# Minibinder changes at the surface of ribosomal protein uL24

The target is uL24, a protein of the large ribosomal subunit.

Target sequence: MATNNGAGKARHKFHVKKGDTVQVISGKDKGKVGKVSEVLPTAGKVIVEGVNMQTKHVKPQGDQQGQTLRREAPIYSCKVMLYSDKKKQASRVGHTVTDAGKKVRVLKKTGEILDK

Its site combines a short helix (S77, C78, K79), strand residues such as V80 and M81, and loops carrying R11, K13, H15, I25, S26, K30, Y76, R92 and K108.

Starting minibinder, 94 residues: GYPDLLAAVLYLAEIMRGAEDAGERFARAAEEIVDEMIARPNYPVDEYEDFLLMMEMRYDIEIDYIESPRDRRRIERAFRRFVRRMRRLIRRLQ

This is the structural model for those sequences.
């Protein structure tokens, strides 16, 4: 989770972390499942493998042919849900406290504990 | 209608993270947004379903960080009403 450093502009809080498997729930990539490769706390965005592919065209110059580059662009974290590989479904995230007193994420739909 | 469903999610989330009067500001903004959607339903029903889900997920995150018990209770009440009104709209559009 991003750290808030006081009364100034707060950094975004996230339900997902790098490495989590997520499903896109809105937009052109709705339904796609992928791993979070990066979390962008100041923008409130994530980068998900195979999601929001941008095509960037490098202009032709002289006799050199232009080219197309593909990469994942950031998407807002509200567009993704945690995905359970075990149950093959997306779930909203809740929290619970372990026997050791640690607050951890739990998938509301499946009961799976995250953050071991 | 409201210009962008994603913009509405981000706007309501920003209010929940705000300082003073977050409860009253959220309640007013949420009602205004739903009123506009009911008056001018500009999107397919599945996009309203996606919007509601995004709001529920953002609410789940933000509600735990609201320091004022008064604001927290006000936002909880307003959000329950928001969800109810959105579900009614979605049923009408199906």
């Amino acid at each position: 989770m991003a750290t808030n450093n006081g009364a100034g502009k707060a950094r975004h809080k996230f339900h997902v972390k790098k490495g989590d498997t997520v499903q896109v729930i809105s937009g052109k990539d709705k339904g796609k499942v992928g791993k979070v490769s990066e979390v962008l706390p100041t923008a409130g965005k994530v980068i998900v493998e195979g999601v929001n592919m941008q095509t960037k065209h490098v202009k032709p110059q002289g006799d050199q042919q232009g080219q197309t580059l593909r990469r994942e662009a950031p998407i807002y974290s509200c567009k993704v849900m945690l995905y359970s590989d075990k149950k093959k479904q997306a779930s909203r995230v809740g929290h619970t406290v372990t026997d050791a007193g640690k607050k951890v994420r739990v998938l509301k739909k499946t009961g799976e504990i995250l953050d071991k | 209608g409201y210009p962008d469903l994603l913009a509405a999610v981000l706007y309501l989330a920003e209010i929940m993270r705000g300082a003073e009067d977050a409860g009253e500001r959220f309640a007013r903004a949420a009602e205004e947004i739903v009123d506009e959607m009911i008056a001018r339903p500009n999107y397919p029903v599945d996009e309203y379903e996606d919007f509601l889900l995004m709001m529920e997920m953002r609410y789940d995150i933000e509600i735990d960080y609201i320091e004022s018990p008064r604001d927290r209770r006000r936002i909880e009440r307003a959000f329950r009403r928001f969800v109810r009104r959105m579900r009614r709209l979605i049923r009408r559009l199906q």

The binder meets this site with helices 1 and 3. All structures and outcomes here are computed, with no affinity measurement behind them. Each change is made in the binder, and each mutant is built on and compared with the incumbent, the best design so far.

## Helix 1 and the two ends of the helix 3 contact

Mutant 1, L10→V/D50→Q, comes out far behind in the prediction. In the starting design, L10 rests against target Y76 and D50 forms a salt bridge with target K30. Valine shortens the first side chain and glutamine neutralizes the second. The mutant has no reliable placement on the target, and either change could be responsible.

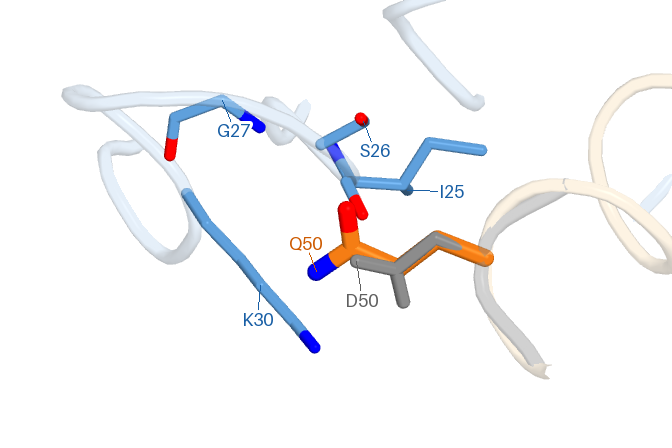
D50→Q overlaid on the earlier pose near target I25, S26 and K30, with the old side chain gray, the new one orange and target residues blue. The close-ups each come from a single predicted structure, whose polar contacts are dashed; the text counts only contacts that most of the models share.

Mutant 2, R17→S/E62→Y, moves far ahead and becomes the incumbent. Position 17 on helix 1 only grazes the target before and after. On helix 3, E62 has no stable contact, whereas Y62 lies against target K13 and hydrogen-bonds to its backbone. Binder R58 gives up its own bond to that backbone, bonding to target H15 and leaning on C78 instead. The tyrosine is the likelier contributor, since a ring suits lysine's long aliphatic stem, but the two changes are not separated.

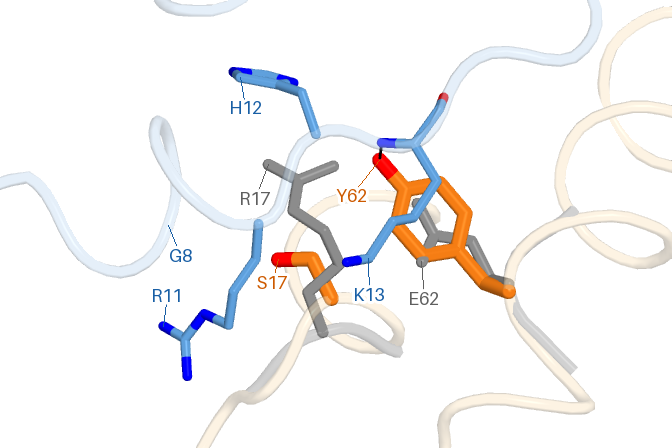
E62→Y and R17→S beside target R11, H12 and K13.

## The acidic and central positions of helix 3

With D50→L, mutant 3 falls far behind. Leucine trades the salt bridge to target K30 for packing on I25 and S26, and binder M54 loses contact with those same two residues. The leucine may be crowding out a useful neighbor.

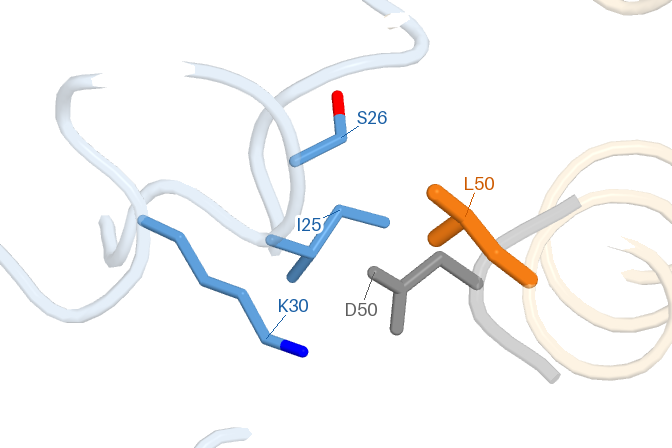
D50→L with target I25, S26 and K30.

Mutant 4, E56→D, also trails by a wide margin. Both acids lie against target R92 and form a salt bridge with it, so the contacts do not explain the loss. Aspartate's shorter reach or lower helix propensity might matter.

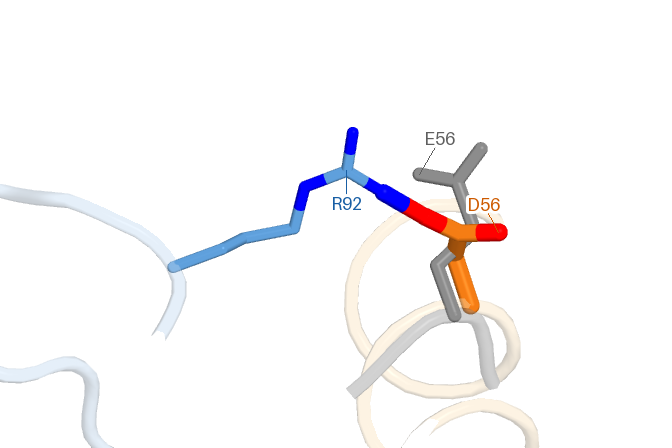
E56→D next to target R92.

D50→T leaves mutant 5 about level with the incumbent, which stays. Threonine touches target I25 and gives up the K30 salt bridge, while binder M54 loses S26 but keeps I25. That salt bridge therefore appears dispensable, and threonine may fare better than leucine because it is smaller and intrudes less on M54.

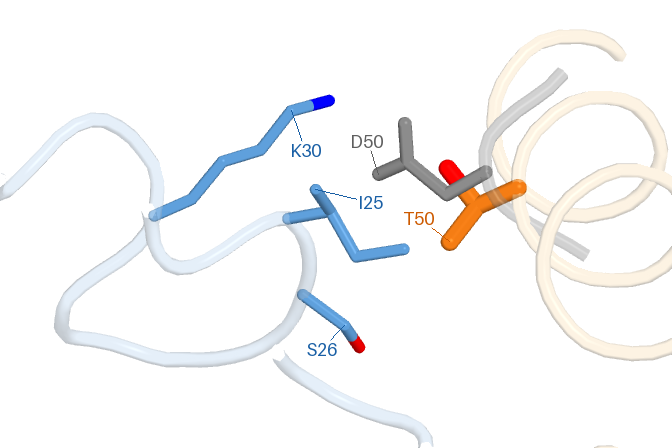
D50→T with target I25, S26 and K30.

The prediction puts mutant 6, M37→L/M57→Q, ahead, and both changes are carried forward. Position 37, on helix 2, makes no lasting target contact in either form. M57 packs against target I25, C78 and M81, whereas Q57 hydrogen-bonds to H15 and to the backbone of C78 and V80. Binder L53 also loses its contact with target R92. An amide can both donate and accept hydrogen bonds, which plausibly suits this spot better than methionine, although an indirect effect of L37 is not excluded.

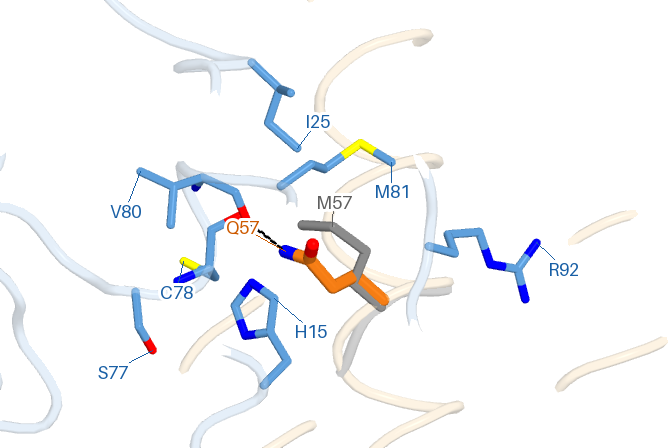
M57→Q among target H15, I25, C78, V80 and M81.

## The Y76 patch and the middle of the site

Mutant 7, L10→R/I61→Q, lands far behind. R10 abandons target Y76 and only brushes target A10. I61 lies on target K13 and H15, whereas Q61 bonds to the K13 backbone and touches K13 and H95. The pose shifts, pulling binder L6 off Y76 and V9 off C78. New contacts, including a salt bridge from binder D50 to target K79, apparently cannot make up for replacing two hydrophobic side chains with polar ones.

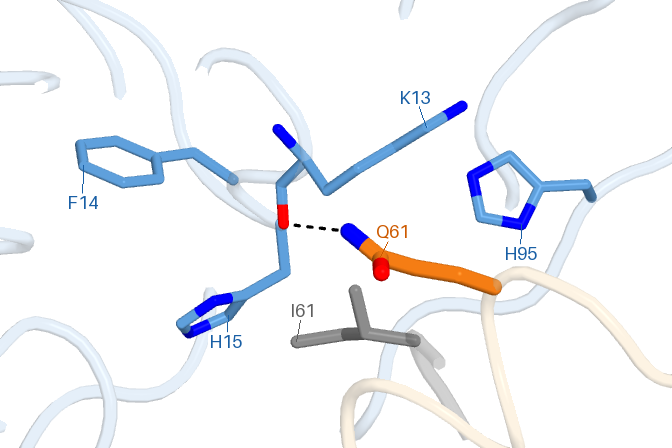
I61→Q near target K13, H15 and H95.

For mutant 8, L10→Y/Q57→M, the result is again far behind the incumbent. Y10 keeps target Y76 and adds H12 and C78. Methionine returns to target I25, C78 and M81 but forfeits glutamine's hydrogen bonds, and binder M54 slips off I25 and S26. This agrees with a preference for glutamine at 57, though the bulkier Y10 may share the blame.

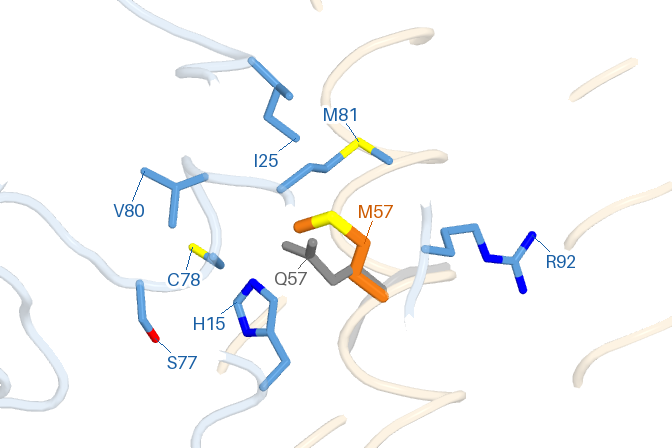
Q57→M among target H15, I25, C78, V80 and M81.

L6→F/M54→H puts mutant 9 far behind. In the incumbent, L6 lies on target Y76 and K79, and M54 spans I25, S26, C78 and K79. With rings at both positions, no dependable pose emerges. Rigid side chains may fit poorly where flexible aliphatic ones sit, but neither change is tested alone.

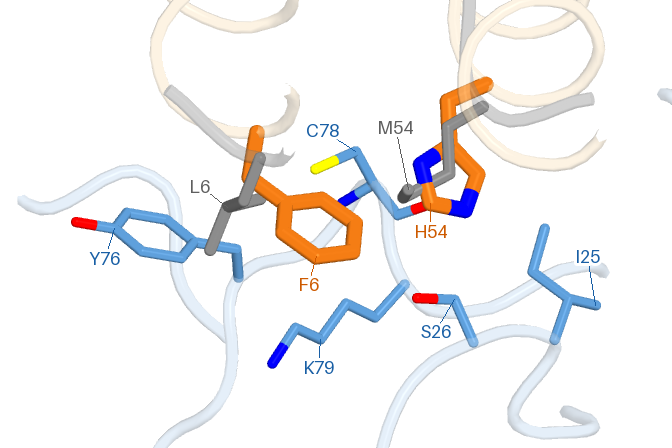
M54→H and L6→F with target I25, S26, Y76, C78 and K79.

Mutant 10, L53→W/Q57→R, finishes well behind. L53 normally sits against target I25 and M81, close to the hydrogen bonds of Q57. Both replacements are larger, and arginine brings positive charge to an already basic surface. Crowding or repulsion could account for the lack of a trustworthy pose.

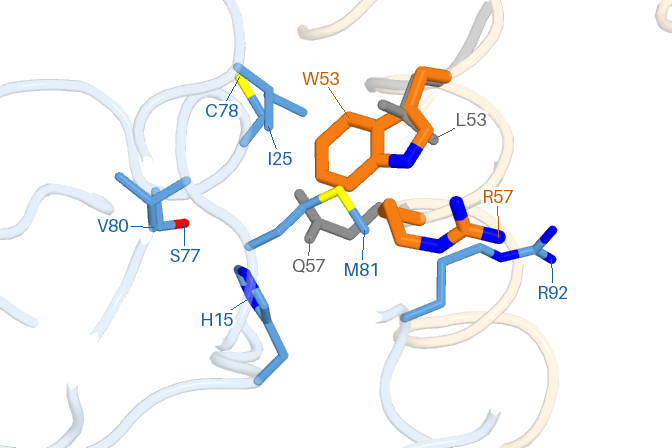
L53→W and Q57→R overlaid on the earlier pose, with target H15, I25, C78, M81 and R92.

## The R92 side and the K13 loop

Mutant 11, V9→I/E56→W, drops far behind. Isoleucine enlarges the side chain that touches target C78, and tryptophan removes the charge that pairs with target R92. The complex cannot be modelled with confidence, so their shares of the loss are unknown.

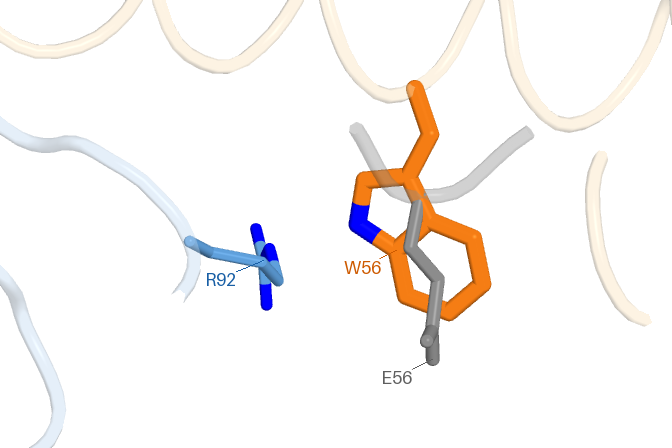
E56→W beside target R92.

E56→D/Y62→K leaves mutant 12 far behind too, without a credible pose to inspect. Aspartate at 56 is already costly alone. Lysine at 62 also replaces the ring that lies on target K13 with a like charge, which probably adds to the problem.

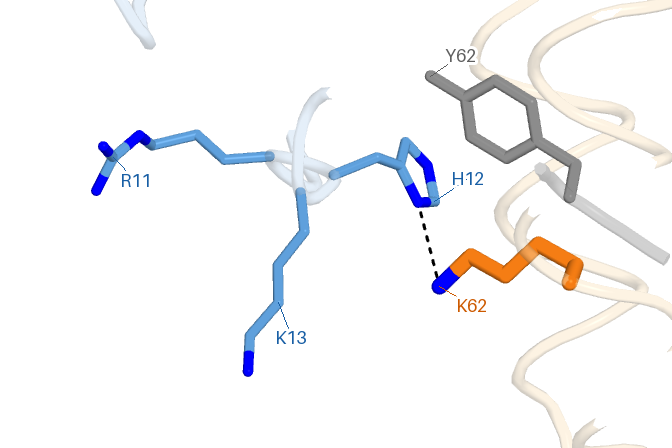
Y62→K near target R11, H12 and K13.

Mutant 13, Y62→I, comes out a long way behind. Isoleucine touches target R11 but retains neither the packing on K13 nor the bond to its backbone. The pose moves, and despite some new peripheral contacts, binder L53 leaves target M81 and binder R58 loses hydrogen bonds to H15 and S77. Tyrosine seems to help hold the whole helix in place.

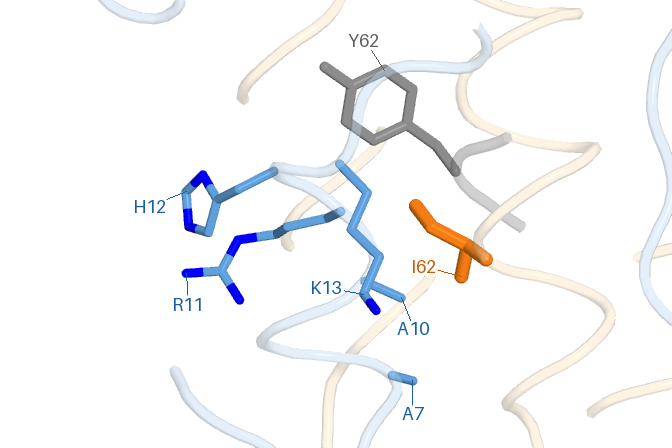
Y62→I with target A10, R11, H12 and K13.

Y62→F also sends mutant 14 far behind in the prediction. The ring still lies on target K13 and now touches A10, but its hydrogen bond is gone. Binder R58 again lets go of target H15 and S77, turning to the K13 backbone. Since only the hydroxyl is removed, an aromatic ring alone appears insufficient here.

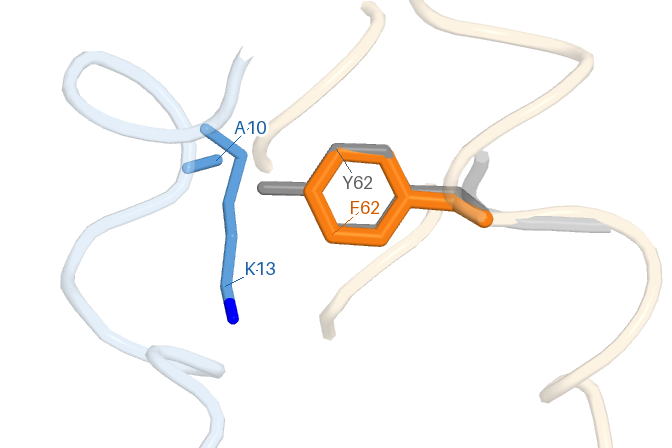
Y62→F with target A10 and K13, the old binder overlaid on the new pose.

## Helix 3 along the basic surface, with neighbors on helix 1

Mutant 15, S17→L/M54→T, ends up far behind. S17 only skims target A10 and R11, while M54 reaches across I25, S26, C78 and K79. No convincing pose is found. Short, branched threonine probably cannot cover methionine's patch, though leucine at 17 could also interfere.

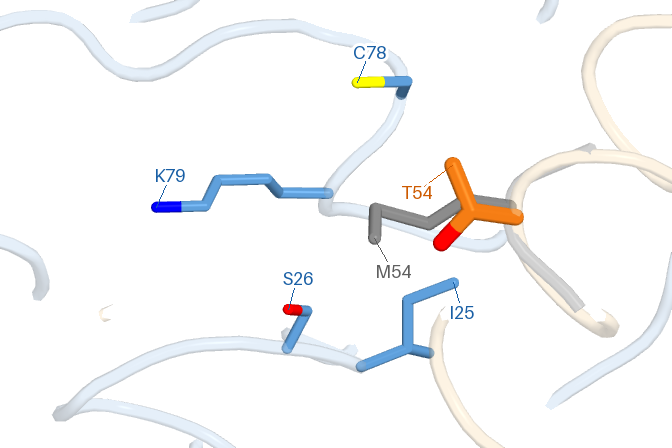
M54→T overlaid on the earlier pose, with target I25, S26, C78 and K79.

The charge reversal E56→K places mutant 16 far behind. A positive side chain replaces the salt-bridge partner of target R92, and the binder has no well-defined placement. Repulsion is a reasonable inference, but the aspartate result suggests that this position needs glutamate's geometry as well as its charge.

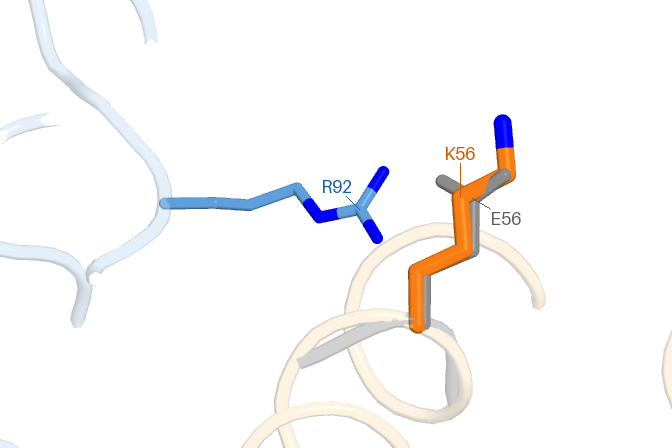
E56→K overlaid on the earlier pose beside target R92.

Mutant 17, R58→E, comes out ahead and takes over as the incumbent. R58 hydrogen-bonds to target H15 and S77 and rests on C78. Glutamate gives up those bonds, keeps the C78 contact and forms a salt bridge with target R11. Near a loop carrying R11 and K13, complementary charge seems to be worth more than arginine's hydrogen bonds.

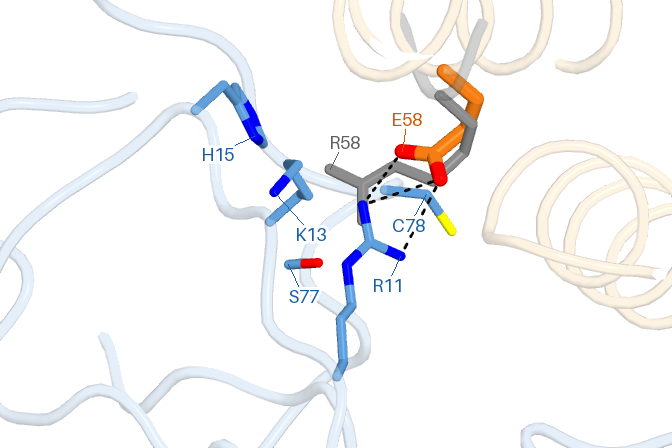
R58→E among target R11, K13, H15, S77 and C78.

With Y11→H/L53→F, mutant 18 falls far behind. Binder position 11 has no persistent target contact with either residue. L53 fits against target I25 and M81, whereas F53 loses M81 and only grazes I25. The ring may be the wrong shape for this patch, although H11 could affect the binder's own fold.

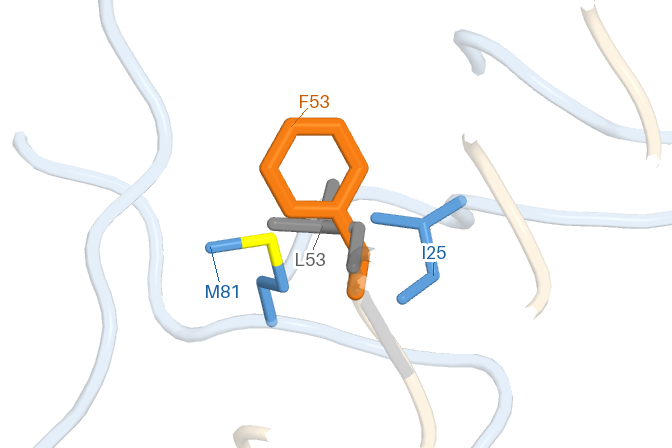
L53→F with target I25 and M81.

## The resulting interface

The best design overall is mutant 17, carrying R17→S/M37→L/M57→Q/R58→E/E62→Y. It comes out far ahead of the starting design, with a confidently predicted interface.

Final sequence: GYPDLLAAVLYLAEIMSGAEDAGERFARAAEEIVDELIARPNYPVDEYEDFLLMMEQEYDIYIDYIESPRDRRRIERAFRRFVRRMRRLIRRLQ

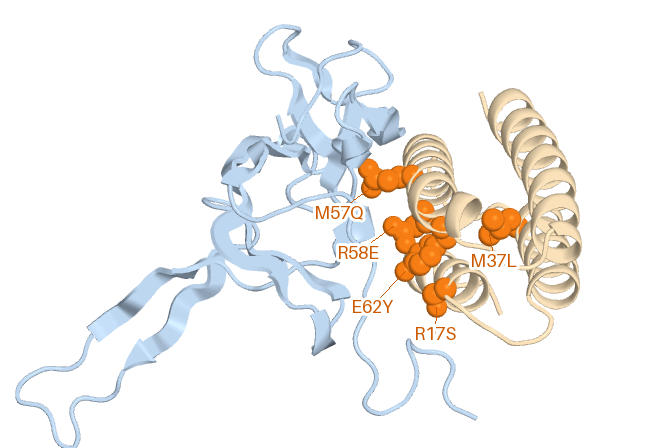
The whole final complex, with the target pale blue, the binder pale orange and side chains that differ from the start as orange spheres.

## What uL24 wants from a binder

The predictions favor aliphatic packing flanked by acids. Binder L53 and M54 cover the target patch around I25, M81 and C78, while L6, V9 and L10 hold Y76 and C78. Mutants that alter these residues all trail, though each has a second change, so the individual preferences are tentative.

At the basic edges, the predictions favor glutamate at 56 for target R92 and at 58 for target R11. Binder D60 pairs with R92 and K108 but is never varied. Position 50 accepts aspartate or threonine, so its link to target K30 looks optional.

Glutamine appears to suit position 57, where it bonds to target H15 and the backbone of C78 and V80. Tyrosine is favored at 62, joining binder I61 and Y65 around target K13. In the final model it packs against target R11 and K13 without the earlier backbone hydrogen bond, so its exact role remains uncertain.

The clearest things to avoid in these predictions are leucine at 50, a shortened or reversed charge at 56, and isoleucine or phenylalanine at 62. Paired changes also argue, less firmly, against rings at 53 and 54 and against added positive charge facing this basic site.